A phenylalanine on a loop is the landmark of this site on the target, the UPF0102 protein DCS79_03480 from Gammaproteobacteria. Nearby run a few strands and a helix that mixes leucines with basic side chains. The binder is a 64-residue minibinder. Every structure and outcome described here is computed rather than measured, so the effects on binding, however reasonable they look, remain predictions.

Target sequence: MTRETAVATGRRFEALAADYLKVRGCRIAGQNFRCKAGEIDLIVTDAESKLIFVEVRFRSSNRFGGASASVTAHKQRRLRNSAKYYLLTHSEFKTHFCRFDVVALSTNRQTNEIDVNWIKAAFV

Starting binder sequence: MNFKEKFTKEQLKVLKKYYKAYVKAAKDGDEKEAKKLIEELKKLGIPPEELNPIYMDLVDLENQ

The predicted pose of the binder on its target:
């Protein structure tokens, strides 16, 4: 898989995650937010006005139980710092409850279908 | 951040309760206690915009 193909594949899975969340009552507040501290794949609000920062994970196979839901302490710190930059420039969300979710996607090798696992409040 | 230099002892006690309630609200969806503690913290002089754990790095509060 070329570097361009891997980026295009990643964008496709982020779009799938966004659609999955929209069907489940979320509204997209931001996509591919980039700042000095890092980047955030998706930012959504749910029906209860929570602000949710979403990490999209993908594995091409679920032979070992699918994409990992765990986020390393280092990645958590980068995501929190990135979220801080987002909130500083989006004051409309300053009093919203915030959390960090993972949407883990994997390919079922037997059906070629995409399995989606939404891990709510993976960390705070 | 050195929380003892920024907040009174009374404020810190309630902030620790608030962080735990915030984590529970995020995981379980029960926002009742966190909202109650927001009002208590406002009365103690902490503006609501400073109560988002991300702004204050409150995840580190338990380490001080």
């Amino acid at each position: 898989m070329t570097r361009e193909t891997a980026v295009a594949t990643g964008r496709r899975f982020e779009a799938l995650a966004a659609d999955y969340l929209k069907v489940r009552g979320c509204r997209i507040a931001g996509q591919n937010f980039r700042c000095k501290a890092g980047e955030i794949d998706l930012i959504v609000t749910d029906a209860e006005s929570k602000l949710i920062f979403v990490e999209v994970r993908f594995r091409s196979s679920n032979r070992f139980g699918g994409a990992s839901a765990s986020v390393t302490a280092h990645k958590q710190r980068r995501l929190r710092n990135s979220a801080k930059y987002y909130l500083l420039t989006h004051s409309e969300f300053k009093t919203h409850f915030c959390r960090f979710d993972v949407v883990a996607l994997s390919t079922n090798r037997q059906t070629n279908e995409i399995d989606v696992n939404w891990i709510k409040a993976a960390f705070v | 951040m050195n929380f003892k230099e920024k907040f009174t002892k009374e404020q810190l006690k309630v902030l620790k309760k608030y962080y735990k309630a915030y984590v529970k609200a995020a995981k379980d969806g029960d926002e009742k206690e966190a909202k109650k503690l927001i009002e208590e913290l406002k009365k103690l002089g902490i503006p609501p915009e400073e109560l988002n754990p991300i702004y204050m790095d409150l995840v580190d509060l338990e380490n001080q």

At the start, the target's landmark Phe97 is surrounded by the binder's Tyr22, Glu31 and Ala34, from helices 1 and 2. Tyr22 also hydrogen-bonds to the backbone of the target's Cys98. On binder helix 3, Ile54 sits among the target's Phe53, Ala83, Lys84, Leu87, Cys98 and Phe100. The binder's Tyr55 lies against the target's Leu88 and Lys94, its Asp57 forms a salt bridge with Lys84, and its Val59 rests on Arg80. Each step applies substitutions to the current lead, which is initially this starting design.

Step 1 combines N52P and Y55F in helix 3, and the pair is predicted to be neutral. Proline, like the asparagine it replaces, only grazes the target's Leu87, Lys94, His96 and Cys98. Phe55 leaves the target's Leu88 and Lys94 for a faint contact with Val124. The pose shifts, bringing the binder's Met56 onto the target's Arg80, Lys84 and Phe100 while other contacts lapse. Gains and losses seem to balance, and neither substitution is kept.

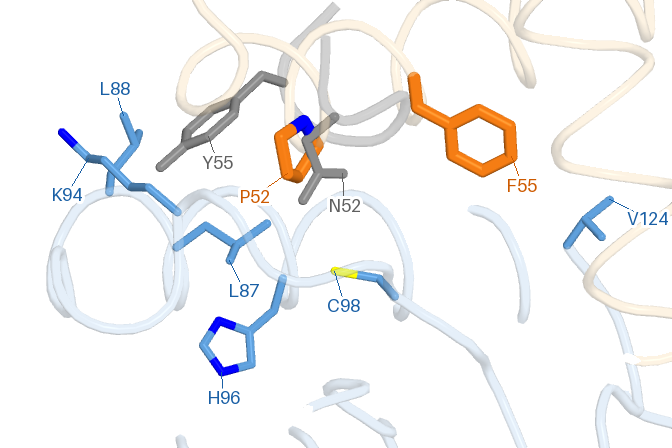
N52P and Y55F near the target's Leu87, Leu88, Lys94 and Val124, with old side chains gray, new ones orange and target residues blue. In every panel, a dashed line is a polar contact in that particular model; a bond that most other predictions lack is treated as absent in the text.

With A26R in helix 1, step 2 comes out behind in the prediction. The alanine lies just within reach of the target's Cys98, Arg99, Ala121 and Val124, whereas the arginine variant cannot be placed reliably. A long, positive side chain may be hard to fit so close to Arg99. Ala26 stays.

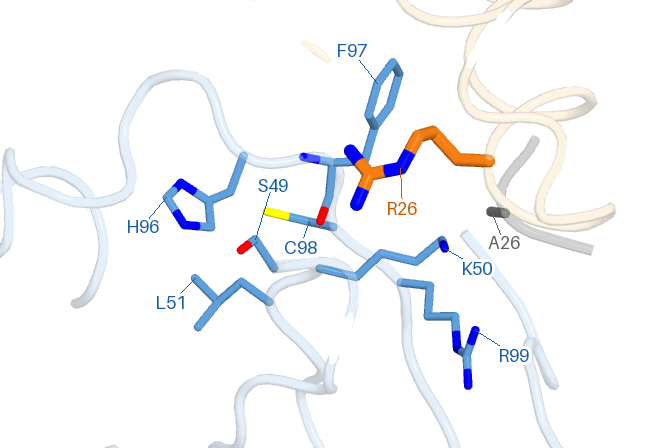
A26R laid onto the earlier design's pose, near the target's Lys50, Phe97, Cys98 and Arg99.

Step 3 makes A25W, also in helix 1, and the modelled interface is about as good as before. Alanine scarcely reaches the target's Lys50, while tryptophan lays its ring against Phe97. However, the binder moves, and its Glu31 loses Phe97 and its Tyr22 loses Val124. The aromatic contact appears to replace other contacts more than add to them, and it is not adopted.

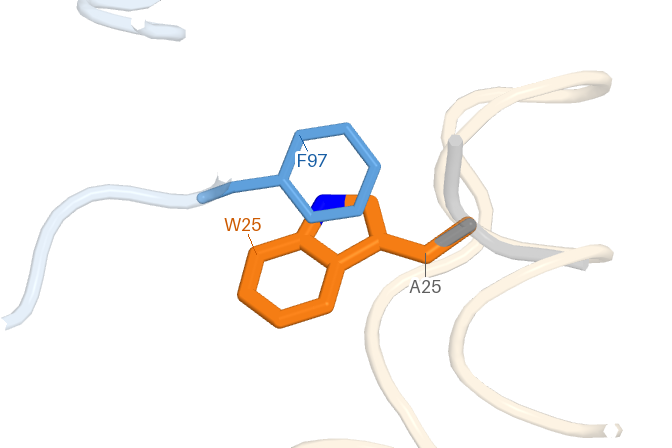
A25W beside the target's Phe97.

N52D, in step 4, makes the binder far less likely to bind, by the model. Asn52 has only light contact with the target's Leu87, Lys94, His96 and Cys98, yet the aspartate variant finds no dependable pose. The two side chains are almost the same size, which points to chemistry: a charge may be poorly tolerated beside a leucine and the loop's backbone carbonyls. The current lead is unchanged.

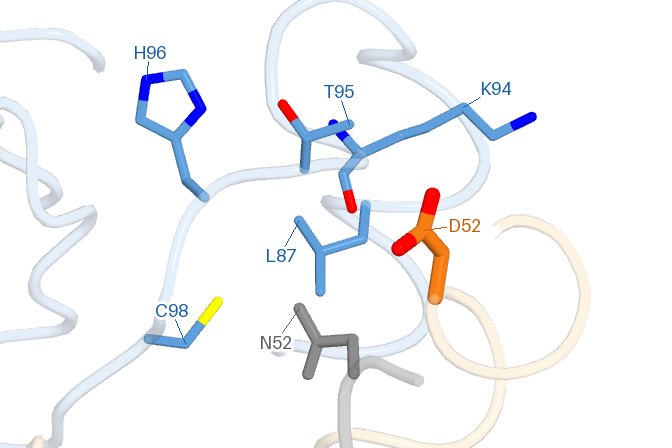
N52D with the target's Leu87, Lys94, Thr95, His96 and Cys98.

In step 5, K42S in helix 2 has a positive predicted effect. Neither lysine nor serine holds a steady contact with the target, so the contacts do not explain the gain. Removing a positive charge could help against such a basic site, but that is conjecture. This variant becomes the current lead.

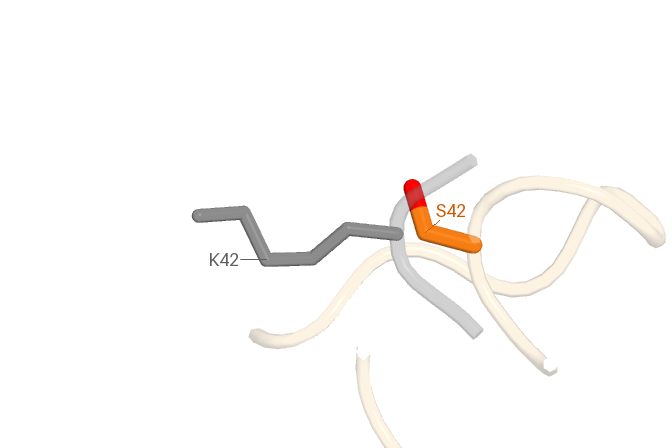
K42S, with no target residue close enough to be drawn.

Step 6 reverses that change with S42K and adds V59A in helix 3, leaving the prediction essentially level. Position 42 again has no steady partner, and alanine rests on the target's Arg80 as valine does. Either the two effects offset each other or the advantage of serine is not very robust. The current lead keeps Ser42 and Val59.

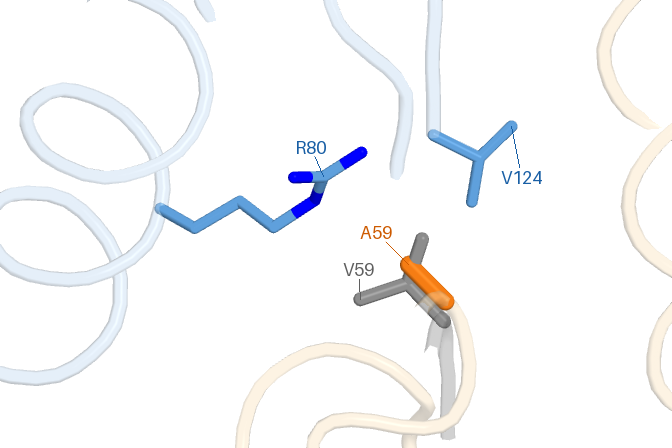
V59A near the target's Arg80 and Val124.

For A25F with K27A, both in helix 1, step 7 predicts no net change. In the current lead, Ala25 already touches the target's Phe97, and phenylalanine extends that contact to Lys50. Shortening Lys27 gives up most of its contact with the target's Ala121, and the pose shifts. As with tryptophan, a ring fits at position 25 without evident benefit, so the pair is set aside.

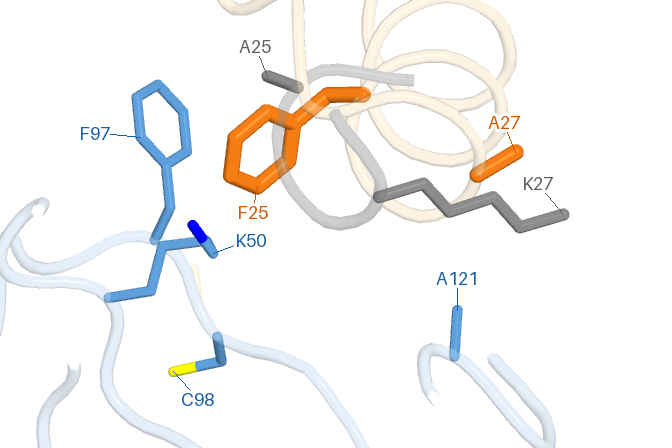
A25F and K27A with the target's Lys50, Phe97, Cys98 and Ala121.

The substitutions of step 8 are F3L, in a loop, and A34M, in helix 2, and the modelled interface deteriorates. Position 3 has no steady target contact in either form. Methionine touches the target's Phe97 as alanine does, but the binder shifts: its Ala25 leaves Phe97, and its Glu31 comes near the target's like-charged Glu48. Crowding at position 34 is plausible, although F3L could also disturb the binder's own fold. Both are dropped.

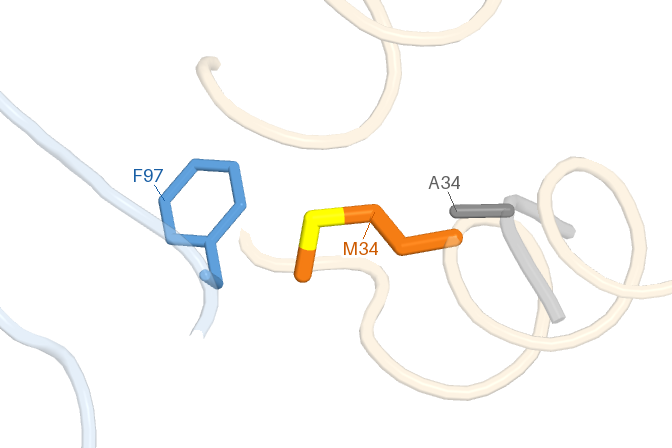
A34M against the target's Phe97.

Step 9 pairs Y22F with E31K and is predicted to be strongly deleterious. Both original residues flank the target's Phe97, and no trustworthy pose emerges once they are replaced. Y22F removes the hydroxyl that can hydrogen-bond to the backbone of the target's Cys98, while E31K reverses a charge near the target's Lys50. The blame cannot be divided, and neither is retained.

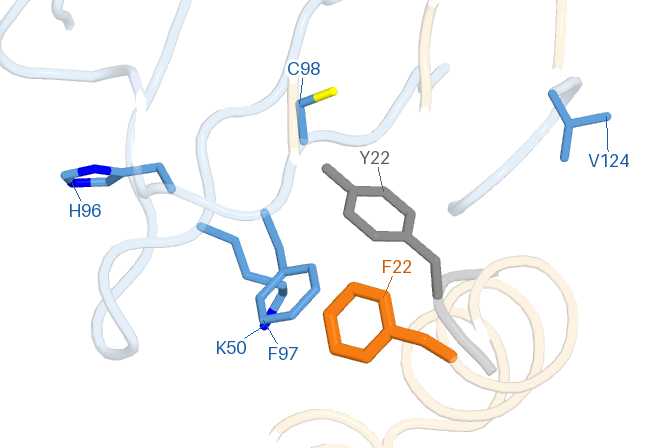
Y22F near the target's Lys50, Phe97, Cys98 and Val124.

When step 10 introduces A26N and I54F, the predicted effect is negative. Asn26 stays against the target's Arg99, exchanging alanine's backbone hydrogen bond to that residue for one to the backbone of Cys98. Phe54 holds none of the contacts that isoleucine makes with the target's Ala83, Lys84, Leu87, Cys98 and Phe100, and the pose shifts. The ring may not fit that hollow, but the only other enlargement at position 26 is also unfavorable, so either substitution could be responsible. The current lead stands.

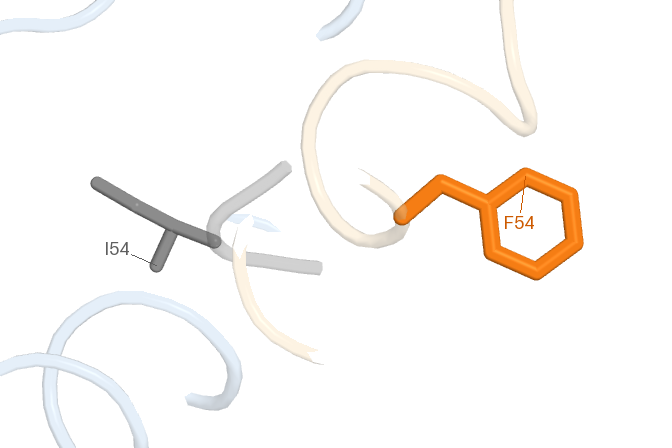
I54F, with the old binder laid onto the new pose and no target residue close enough to be drawn.

Step 11 places P53F in helix 3, and the design comes out far ahead in the prediction. Proline has no steady contact, whereas phenylalanine spreads across the target's Lys84, Leu87 and Leu88. Two leucines and the hydrocarbon stem of a lysine make a natural seat for a ring, and removing proline may also regularize the helix. In the shifted pose, the binder's Asn52 meets the target's Leu87 and hydrogen-bonds to the backbone of His96, and its Met56 reaches Arg80. The binder's Tyr22 and Val23 let go of the target's Val124. P53F joins K42S in the current lead.

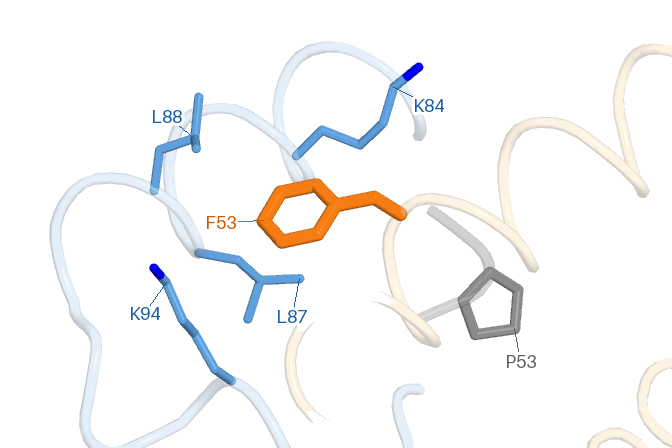
P53F with the target's Lys84, Leu87, Leu88 and Lys94, the old binder laid onto the new pose.

Y22R, the helix 1 substitution of step 12, is predicted to be neutral. Arginine keeps tyrosine's contact with the target's Phe97 but loses Cys98, including the backbone hydrogen bond. That bond therefore looks dispensable in this pose, perhaps because arginine can also lie flat against an aromatic ring. The current lead does not change.

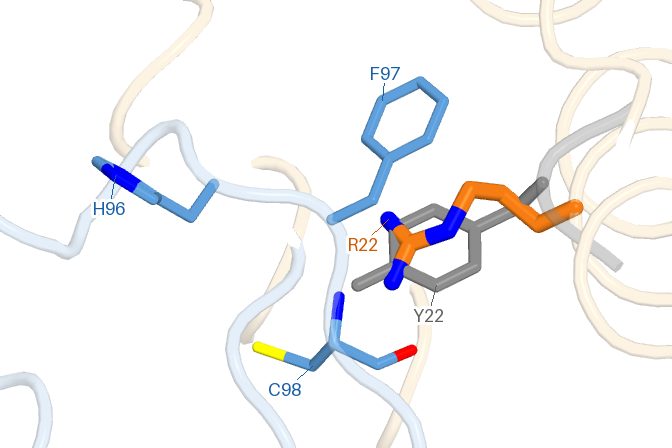
Y22R near the target's His96, Phe97 and Cys98.

Step 13 tries Y22R together with Y55F, and the modelled interface improves. Arg22 again rests on the target's Phe97. Tyr55 only brushes the target's Val124 in the current lead, while phenylalanine settles against it, as suits a wholly nonpolar ring. Since Y22R alone is neutral, Y55F seems to make the difference, at least alongside Arg22. In step 1 it has different companions and brings no gain, so its value may depend on context. Both substitutions are carried forward.

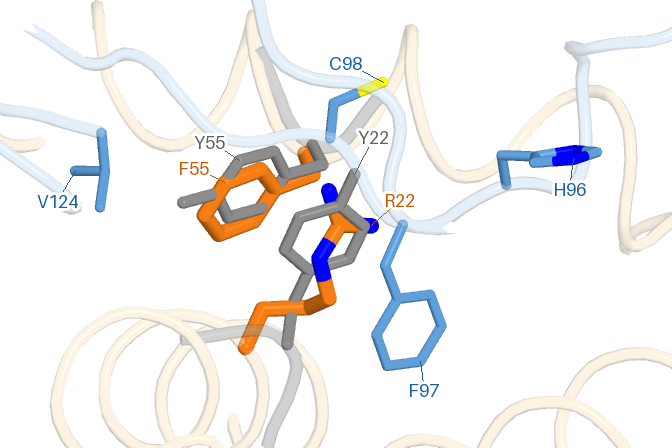
Y22R and Y55F with the target's His96, Phe97, Cys98 and Val124.

After N52Q in step 14, the binder is less likely to bind, by the model. Asn52 now lies on the target's Leu87 and hydrogen-bonds to the backbones of Lys94 and His96. Glutamine keeps Leu87 and the His96 bond and reaches Cys98, but loses the Lys94 bond. The binder's Met56 also comes away from the target's Ala83, Cys98 and Phe100, suggesting that the extra length unsettles the neighboring packing. Asn52 remains.

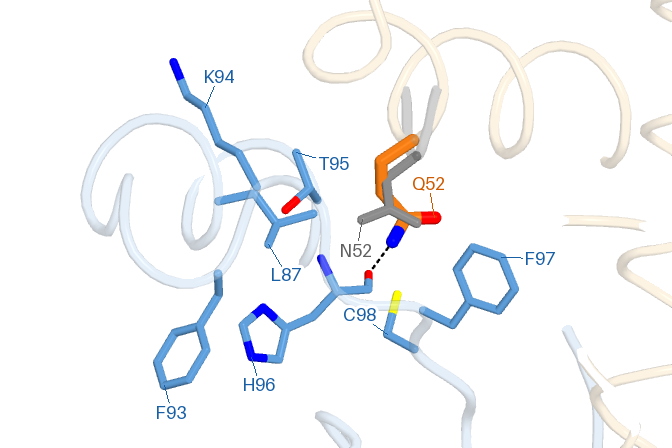
N52Q among the target's Leu87, Lys94, His96 and Cys98.

Step 15 brings E49S and V59E into helix 3, with a strongly negative predicted effect. Glu49 lies along the target's Lys94, which serine hardly reaches. Val59 contacts the target's Arg80 and Val124, while glutamate forms a salt bridge with Arg80 and loses Val124. Both substitutions give up packing, and this step alone cannot separate them. Neither is kept.

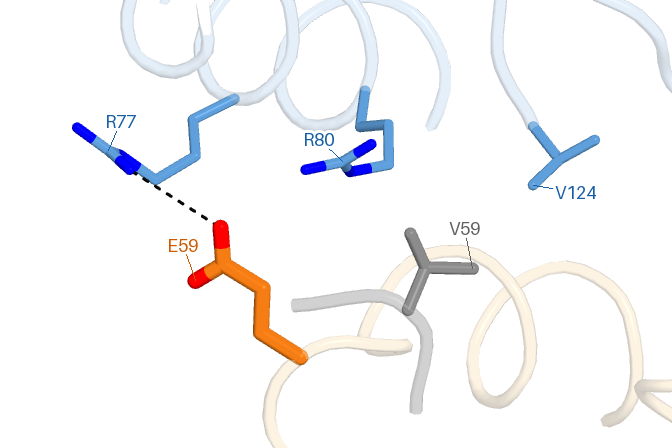
V59E, as part of the double substitution, near the target's Arg77, Arg80 and Val124.

V59E by itself, in step 16, falls far behind in the prediction. Glutamate again gains the salt bridge to the target's Arg80 and gives up Val124, so this substitution is enough for a large loss without E49S. Alanine appears tolerable here in an earlier design, which suggests that the trouble is a charge at a partly nonpolar spot, more than the absence of valine. Val59 stays.

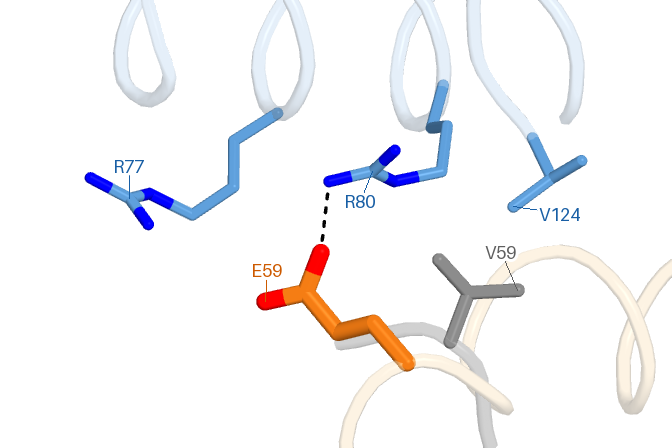
V59E alone, near the target's Arg77, Arg80 and Val124.

The best design overall is that of step 13, carrying Y22R, K42S, P53F and Y55F. It comes out far ahead of the start in the prediction, and its interface is modelled with confidence.

Final binder sequence: MNFKEKFTKEQLKVLKKYYKARVKAAKDGDEKEAKKLIEELSKLGIPPEELNFIFMDLVDLENQ

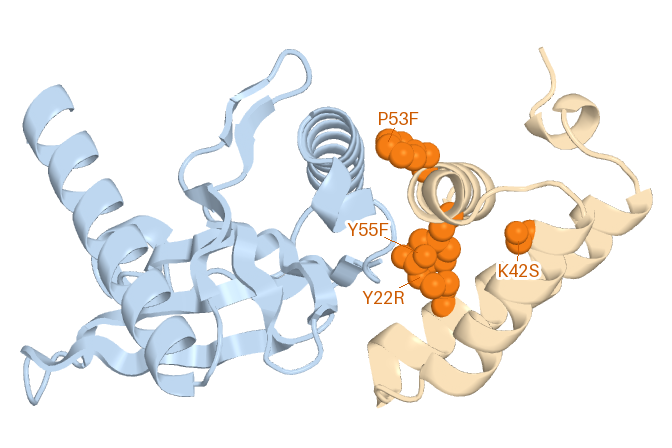
The whole final complex, with the target pale blue, the binder pale orange and the side chains that differ from the start as orange spheres.

For this target, the predictions favor a largely nonpolar face on binder helix 3. They support an aromatic ring at position 53 over the target's Lys84, Leu87, Leu88 and Lys94, and the best design sets Met56 against Ala83, Cys98 and Phe100. Binder positions 55 and 59 do well with nonpolar side chains beside the target's Val124. Position 52 suits a short, uncharged residue, with asparagine able to bond to the target's loop backbone.

Around the target's Phe97, the favored design gathers Arg22, Glu31, Ala34 and Ile38, and extra rings at binder position 25 bring no predicted gain. Its salt bridges run from the binder's Glu31 to the target's Lys50, from Asp57 to Lys84, and from Asp60 to Arg77 and Arg80, though none is tested in isolation. Despite the basic surface, the predictions argue against aspartate at binder position 52 and glutamate at 59, even where a salt bridge forms. They also disfavor glutamine at 52 and arginine at 26 and, less certainly, added bulk at 34 or 54 and a positive charge at 31.